# Tuning a minibinder against SinR

The target is SinR, a bacterial helix-turn-helix transcriptional regulator, and the starting design is a 66-residue minibinder. All structures and binding effects here are computed estimates, and none has been tested experimentally.

Target sequence: MVRKSSDSLRTVLAENIKTFRREKGFSQEELAERCGLHRTYIGSVERHERNVTLSTLEVLASTLGVTVPELLTERESPSNNEQMGKLE

Starting binder: SEFSEEEIAKEAIEIGKVFLKQQKENKGKLSEEALKKAFLRYMELKLDQELSDEQKEYFLKIFDSL

Predicted complex (target, then binder):
Amino acid sequence: MVRKSSDSLRTVLAENIKTFRREKGFSQEELAERCGLHRTYIGSVERHERNVTLSTLEVLASTLGVTVPELLTERESPSNNEQMGKLE
Amino acid sequence: SEFSEEEIAKEAIEIGKVFLKQQKENKGKLSEEALKKAFLRYMELKLDQELSDEQKEYFLKIFDSL
Repeated sequence: MVRKSSDSLRTVLAENIKTFRREKGFSQEELAERCGLHRTYIGSVERHERNVTLSTLEVLASTLGVTVPELLTERESPSNNEQMGKLE
Repeated sequence: SEFSEEEIAKEAIEIGKVFLKQQKENKGKLSEEALKKAFLRYMELKLDQELSDEQKEYFLKIFDSL
């Protein structure tokens, strides 16, 4: 039996980290540096390849100006769609 | 087998407290429903499996007691 929910959660986490990082204007290297993590670790998380610890989630959330629950909540905001080339 | 019920309950308590603290610090940005859903998703990540309805009820009972 395939465990689809853990892959789905990693996808949500990865997309949220990517989205919030870009909103702050951080490269993966800048985010890693601010979190005290290696850039390749950030890359792994954004590629859906790694679970993160609670302490790592707390640091990521703090650095990105969001909460841990927000990192784990699927974003359904239409702002991404509106920003992706519907205007100008 | 590898995960005792006591260890899992301690994890749920720990993460639940973090979630509630952050919700308060952000003046309830997420609905209570969304907060609970995120909590259950963390527990799915921790256990590396889908939660049964029984497990969801169990973890939400812990969360509600905090």

The binder rests two helices against SinR. On helix 1, Ile15 and Val18 meet target Leu54, while Phe19 covers target Val68, Pro69 and Leu72. Binder Gln22 hydrogen-bonds to the backbone of target Val68.

On helix 2, Leu35, Ala38 and Tyr42 together cover target Pro69, Leu72 and Leu57, and Arg41 and Leu45 reach target Leu9. In the following loop, binder Asp48 forms a salt bridge with target Arg10. This design is the first lead, and every substitution below is in the binder.

## 1. Glu44Leu

Glu44, on helix 2, only grazes target Ser5. The predicted binding call for Glu44Leu is essentially no change. Leucine settles against target Ser5 and Ser6, but these small polar residues probably offer it little hydrophobic surface. The starting design stays.

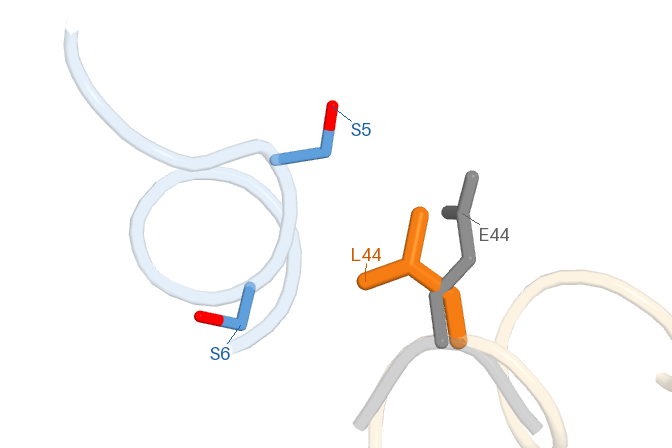
Glu44Leu, with the old side chain in gray, the new one in orange, and target Ser5 and Ser6 in blue. These views use one predicted model apiece and draw its polar contacts as dashes; a bond that most other predictions lack is treated as absent in the text.

## 2. Gln49Glu

Loop residue Gln49 brushes target Arg3. Benchmarked against the current lead, Gln49Glu ranks about equally for predicted binding. Glutamate makes similarly faint contact with target Ser5, suggesting a peripheral position, and is not kept.

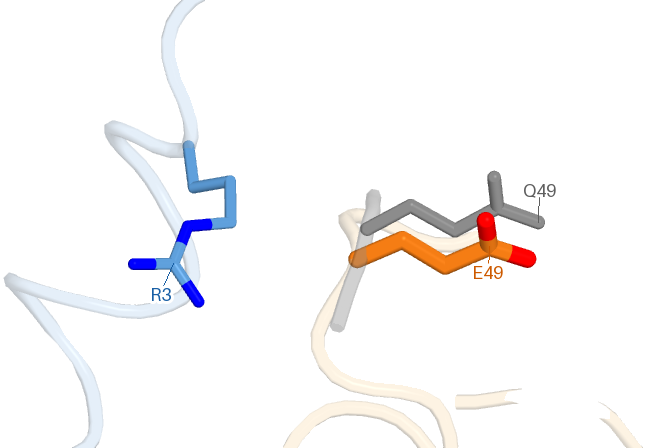
Gln49Glu beside target Arg3.

## 3. Leu20Lys, Ala34Lys, Leu45Ile and Asp48Asn

Leu20, on helix 1, has no lasting target contact. On helix 2, Ala34 skims target Thr73, and Leu45 lies against Leu9, Arg10 and Asn51. Asp48 has its salt bridge to target Arg10 and a backbone hydrogen bond to Arg3. In this model, the four substitutions appear to leave the binder better at binding SinR, and all carry forward.

Lys34 reaches target Glu70 and hydrogen-bonds to Thr73. Ile45 keeps the Leu9 contact, while Asn48 holds Arg10 through a hydrogen bond. The added polar contacts may help, but no single substitution can take the credit.

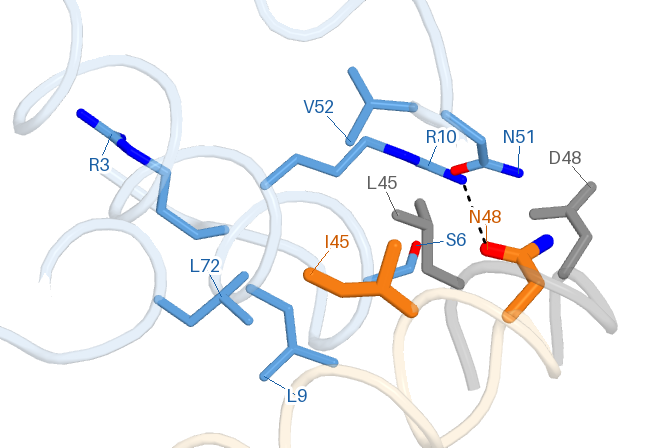
Leu45Ile and Asp48Asn among target residues including Arg3, Leu9, Arg10 and Asn51.

## 4. Glu14Ile

Glu14, on helix 1, rests against target Leu54. With Glu14Ile, the binder is expected to bind less readily, so glutamate stays.

Although hydrophobic, isoleucine finds no stable contact, perhaps because its branched side chain has less reach. Binder Val18 also loses target Glu58, and binder Lys34 loses its Glu70 contact and Thr73 hydrogen bond.

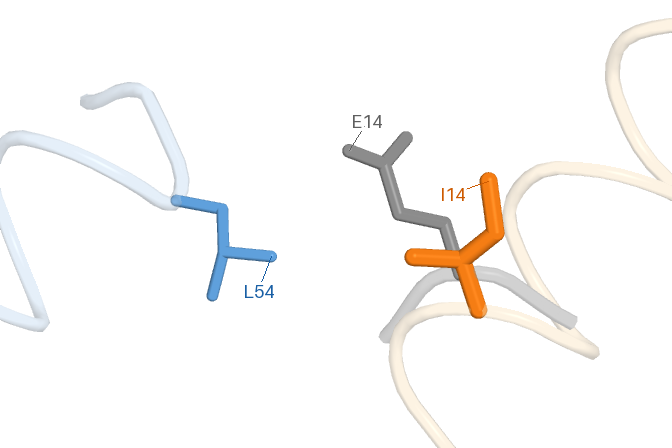
Glu14Ile beside target Leu54.

## 5. Ile15Leu, Leu30Phe, Glu33Phe and Glu44Leu

Ile15 touches target Leu54, and loop residue Leu30 touches Thr67 and Pro69. On helix 2, Glu33 has no regular partner, while Glu44 now meets target Leu9. The predicted call for this combination is a large loss, and it is dropped.

The mutant cannot be placed reliably on SinR, so contacts cannot explain the result. Crowding by Phe30 is one untested possibility.

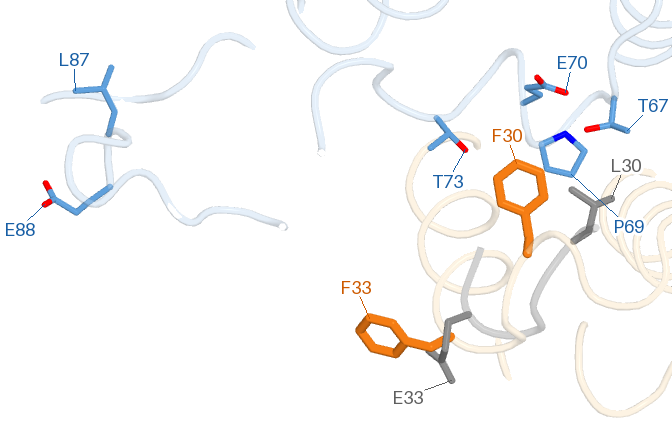
Leu30Phe and Glu33Phe with target residues including Thr67, Pro69, Glu70 and Thr73.

## 6. Glu44Ala

Glu44 lies against target Leu9. Compared with the current lead, Glu44Ala ranks higher for predicted binding and takes its place.

Alanine hardly reaches Leu9, but contacts change elsewhere. Binder Arg41 gains target Val12, and binder Leu30 trades Thr67 for Glu70 and Thr73, while binder Val18 and Lys34 lose Glu58 and Glu70, respectively. Leucine also removed this charge, without benefit in the starting design, so alanine's small size or helix preference may be what helps.

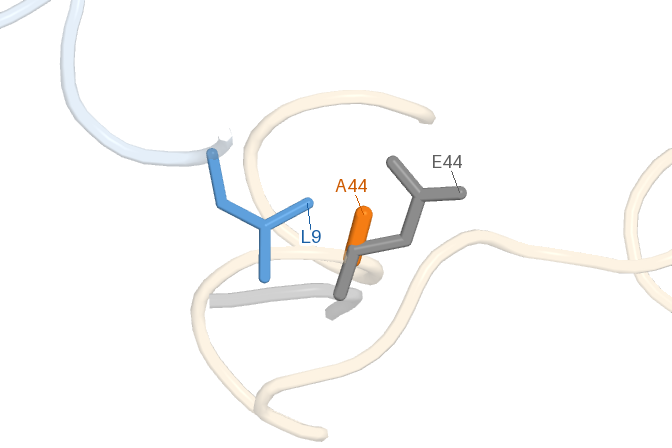
Glu44Ala beside target Leu9.

## 7. Gln22Tyr

Gln22, on helix 1, contacts target Thr67 and Val68 and hydrogen-bonds to the Val68 backbone. In this model, Gln22Tyr appears to make binding worse, so glutamine stays.

Tyrosine touches both residues and adds Pro69, but the hydrogen bond disappears. Binder Leu30 also loses target Thr73, and binder Arg41 loses its packing against Leu72. The ring's extra surface seems a poor trade for a well-placed amide.

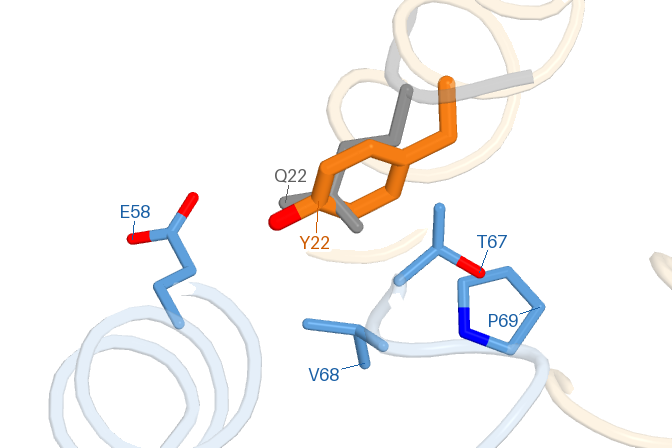
Gln22Tyr with target Glu58, Thr67, Val68 and Pro69.

## 8. Lys29Arg

Lys29, in the loop between the two helices, has no consistent target contact. Carrying Lys29Arg, the binder is predicted to bind much as before. Arginine only brushes target Glu70, probably too loosely for the opposite charges to matter. The current lead stands.

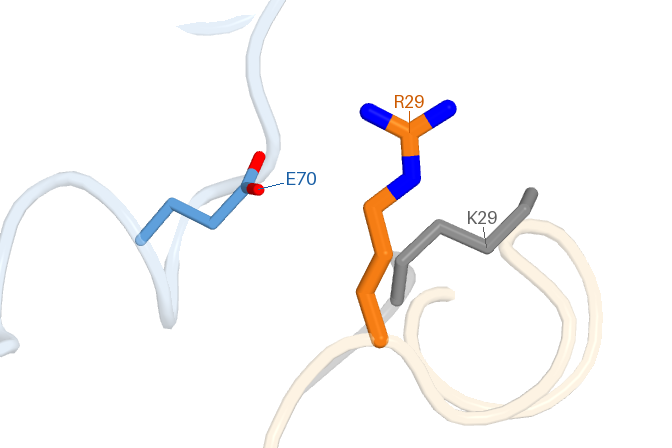
Lys29Arg beside target Glu70.

## 9. Glu14Ile

Glu14 still touches target Leu54, now in a binder containing Ala44. The computed call for Glu14Ile here is no real change, and it is not adopted.

Isoleucine grazes Leu54, while binder Asn26 gains target Thr67. In neither background does isoleucine improve the local packing, so the differing outcomes may reflect how the rest of the interface adjusts.

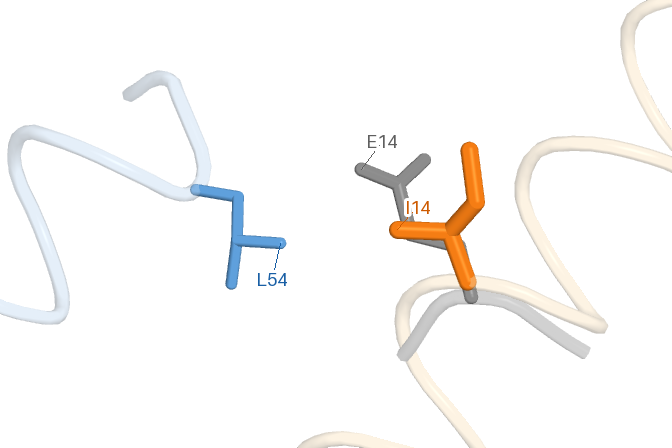
Glu14Ile with target Leu54.

## 10. Gln22Lys

Gln22 sits against target Thr67 and Val68, bonded to the latter's backbone. Set against the current lead, Gln22Lys ranks far lower for predicted binding and is discarded.

Lysine forms a salt bridge with target Glu70 instead, and the binder shifts. Helix 2 picks up contacts, but binder Glu14 and Ile15 leave target Leu54, and binder Phe19 leaves Val68. The new charge pair apparently cannot replace the hydrogen bond that helps position helix 1.

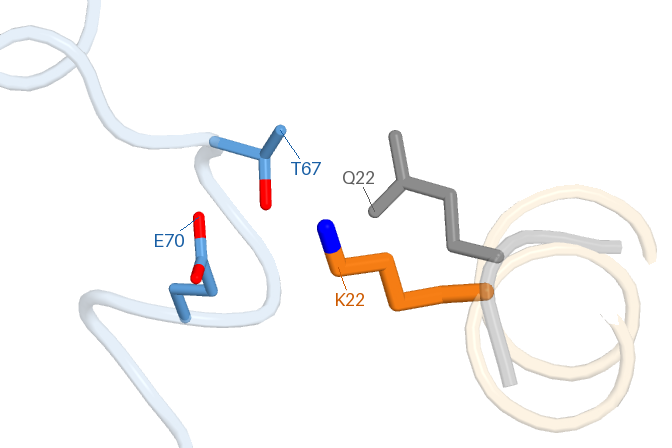
Gln22Lys with target Thr67 and Glu70, the previous binder overlaid on the mutant's pose.

## 11. Glu14Lys, Ile15Leu, Arg41Lys and Glu50His

Glu14 and Ile15 both meet target Leu54. Arg41 contacts target Val12 and Leu72 and hydrogen-bonds to the Leu72 backbone, while loop residue Glu50 skims target Leu9. In this model, the combination appears to leave the binder far worse at binding, and the current lead remains.

No dependable bound arrangement emerges, leaving the cause unclear. Ile15Leu also appeared in mutant 5, but neither mutant isolates it.

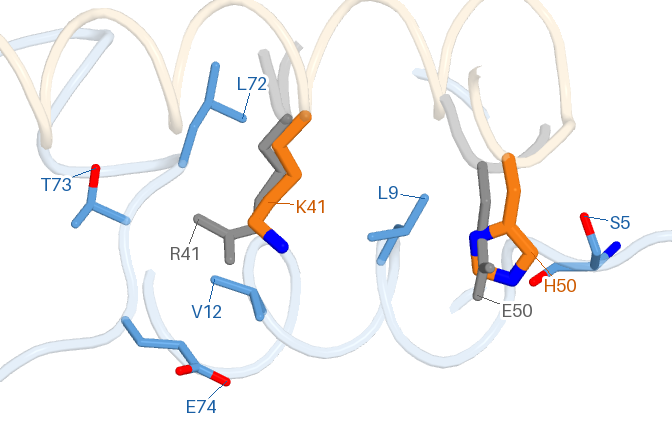
Arg41Lys and Glu50His with target residues including Ser5, Leu9, Val12 and Leu72.

## 12. Phe19Lys, Leu30His, Arg41Ser and Gln49Arg

Phe19 covers target Val68, Pro69 and Leu72, and Leu30 meets target Pro69, Glu70 and Thr73. Arg41 holds target Val12 and Leu72, while Gln49 grazes target Leu9. With these four substitutions, the binder is expected to bind far less readily, and none is kept.

The modelled complex is too uncertain to read contacts from. Putting lysine on a hydrophobic patch is a plausible cost, as is shortening Arg41, but the effects cannot be separated.

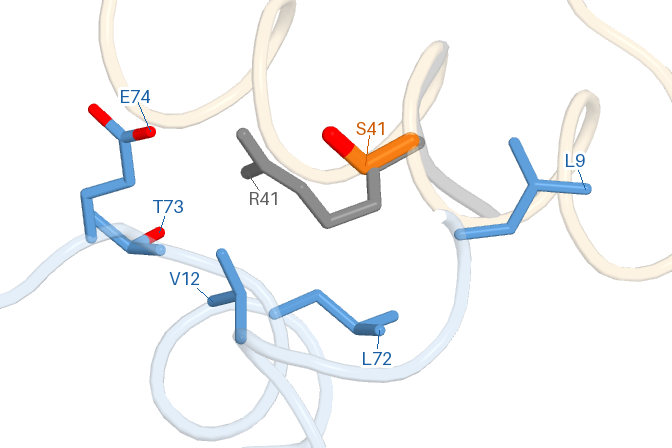
Arg41Ser, overlaid on the earlier design's pose, with target residues including Leu9, Val12 and Leu72.

## 13. Ile15Ala

Ile15, on helix 1, leans on target Leu54. The predicted call for Ile15Ala is a gain, making this mutant the current lead.

Alanine still touches Leu54, and binder Tyr42 now joins it there. Binder Val18 regains target Glu58, and binder Asn26 regains Thr67. A smaller side chain may let the surrounding surfaces fit more closely.

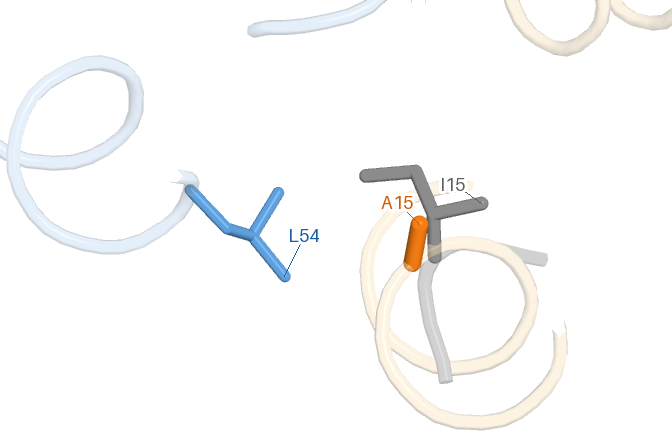
Ile15Ala beside target Leu54.

## 14. Lys29Arg

Lys29 now forms a salt bridge with target Glu70. Benchmarked against the current lead, Lys29Arg ranks about level for predicted binding, so lysine stays. Arginine gives up the bridge and only skims Glu70, suggesting that this charge pair contributes little.

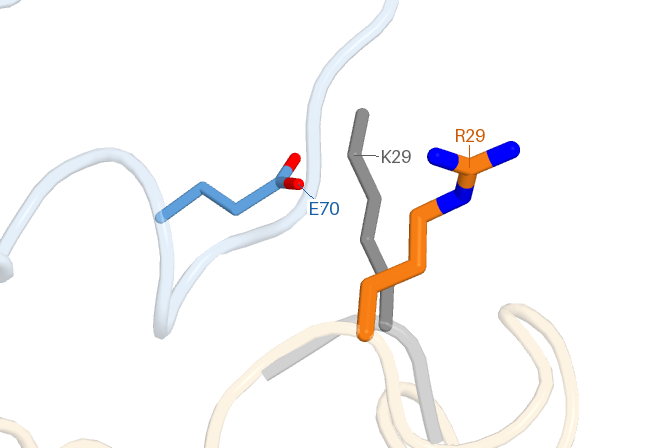
Lys29Arg with target Glu70.

## 15. Gln22Ile

Gln22 retains its contacts with target Thr67 and Val68, including the backbone hydrogen bond. In this model, Gln22Ile appears to weaken binding, and it is set aside.

Isoleucine lies against Thr67, Val68 and Pro69, but its side chain cannot hydrogen-bond. Binder Ala15 loses target Leu54, and binder Asn26 loses Thr67. All three replacements for Gln22 give up the same bond, making that their likely shared cost.

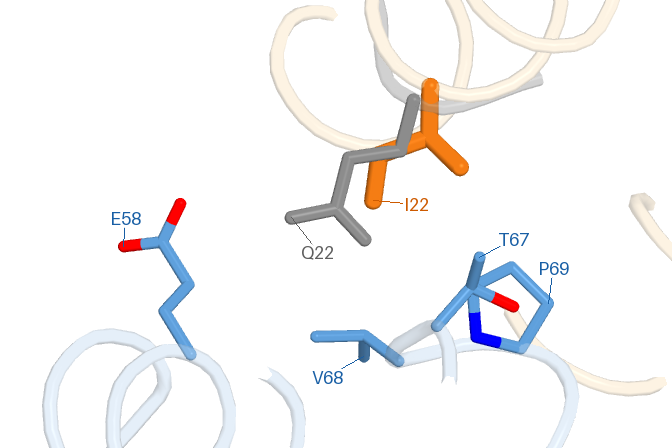
Gln22Ile with target Glu58, Thr67, Val68 and Pro69.

## 16. Asn26His, Arg41Leu, Ile45Glu and Lys46Asn

Asn26, on helix 1, touches target Thr67. On helix 2, Arg41 holds target Val12 and Leu72, Ile45 meets target Leu9 and Arg10, and Lys46 brushes target Asn51. So modified, the binder is predicted to bind much less readily, and the current lead stands.

His26 touches target Val66 and Thr67, and Glu45 forms a salt bridge with Arg10. Leu41 contacts Leu9 and Val12 but loses Leu72, and Asn46 has no lasting partner. Binder Asn48 also loses its Arg10 hydrogen bond, and Ala15 leaves Leu54. The lost hydrogen bonds may outweigh the new contacts, though no substitution can be singled out.

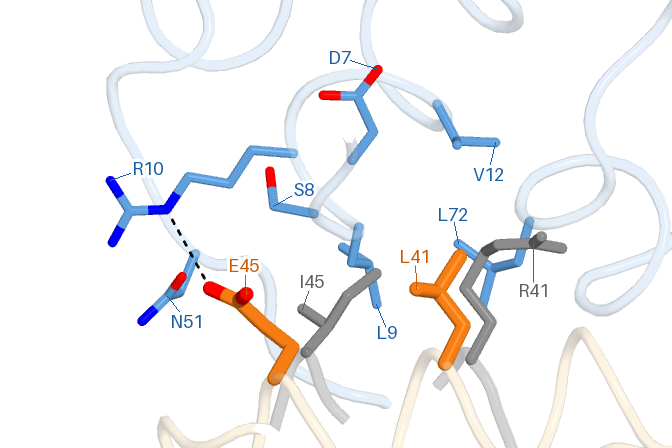
Arg41Leu and Ile45Glu with target residues including Leu9, Arg10, Val12, Asn51 and Leu72.

## What SinR wants from a binder

The best design is mutant 13, which carries Ile15Ala, Leu20Lys, Ala34Lys, Glu44Ala, Leu45Ile and Asp48Asn. It ranks far above the start for predicted binding, and its interface is modelled with confidence.

Final binder: SEFSEEEIAKEAIEAGKVFKKQQKENKGKLSEEKLKKAFLRYMAIKLNQELSDEQKEYFLKIFDSL

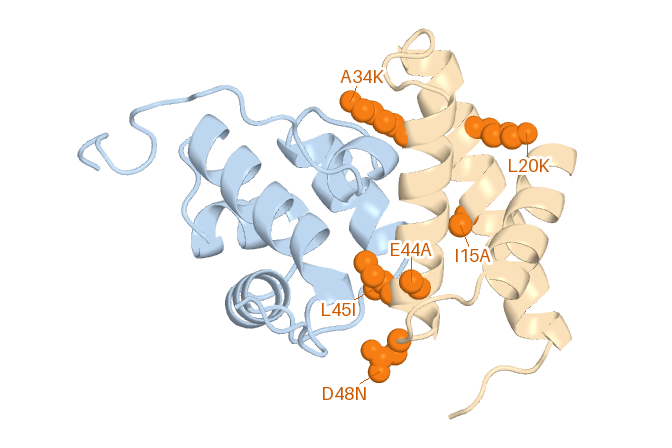
The final complex, with SinR in pale blue, the binder in pale orange, and side chains that differ from the start as orange spheres.

The predictions favor hydrophobic cover over target Val68, Pro69 and Leu72, supplied by binder Phe19, Leu30, Leu35, Ala38 and Tyr42. Binder Glu14, Ala15, Val18 and Tyr42 surround target Leu54, while binder Ile45 and Asn48 engage the region around target Leu9 and Arg10.

They also favor polar side chains that reach SinR's backbone. Binder Gln22, bonded to target Val68, has the clearest support. Binder Arg41, bonded to target Leu72, may matter similarly, though it was only ever changed alongside other residues. At binder positions 15 and 44, small alanine is preferred to the original side chains.

The predictions argue against trading those backbone hydrogen bonds for extra bulk or a new salt bridge and, more tentatively, against putting charge on the hydrophobic patch. The conservative swaps at binder loop positions 29 and 49 offer little predicted benefit.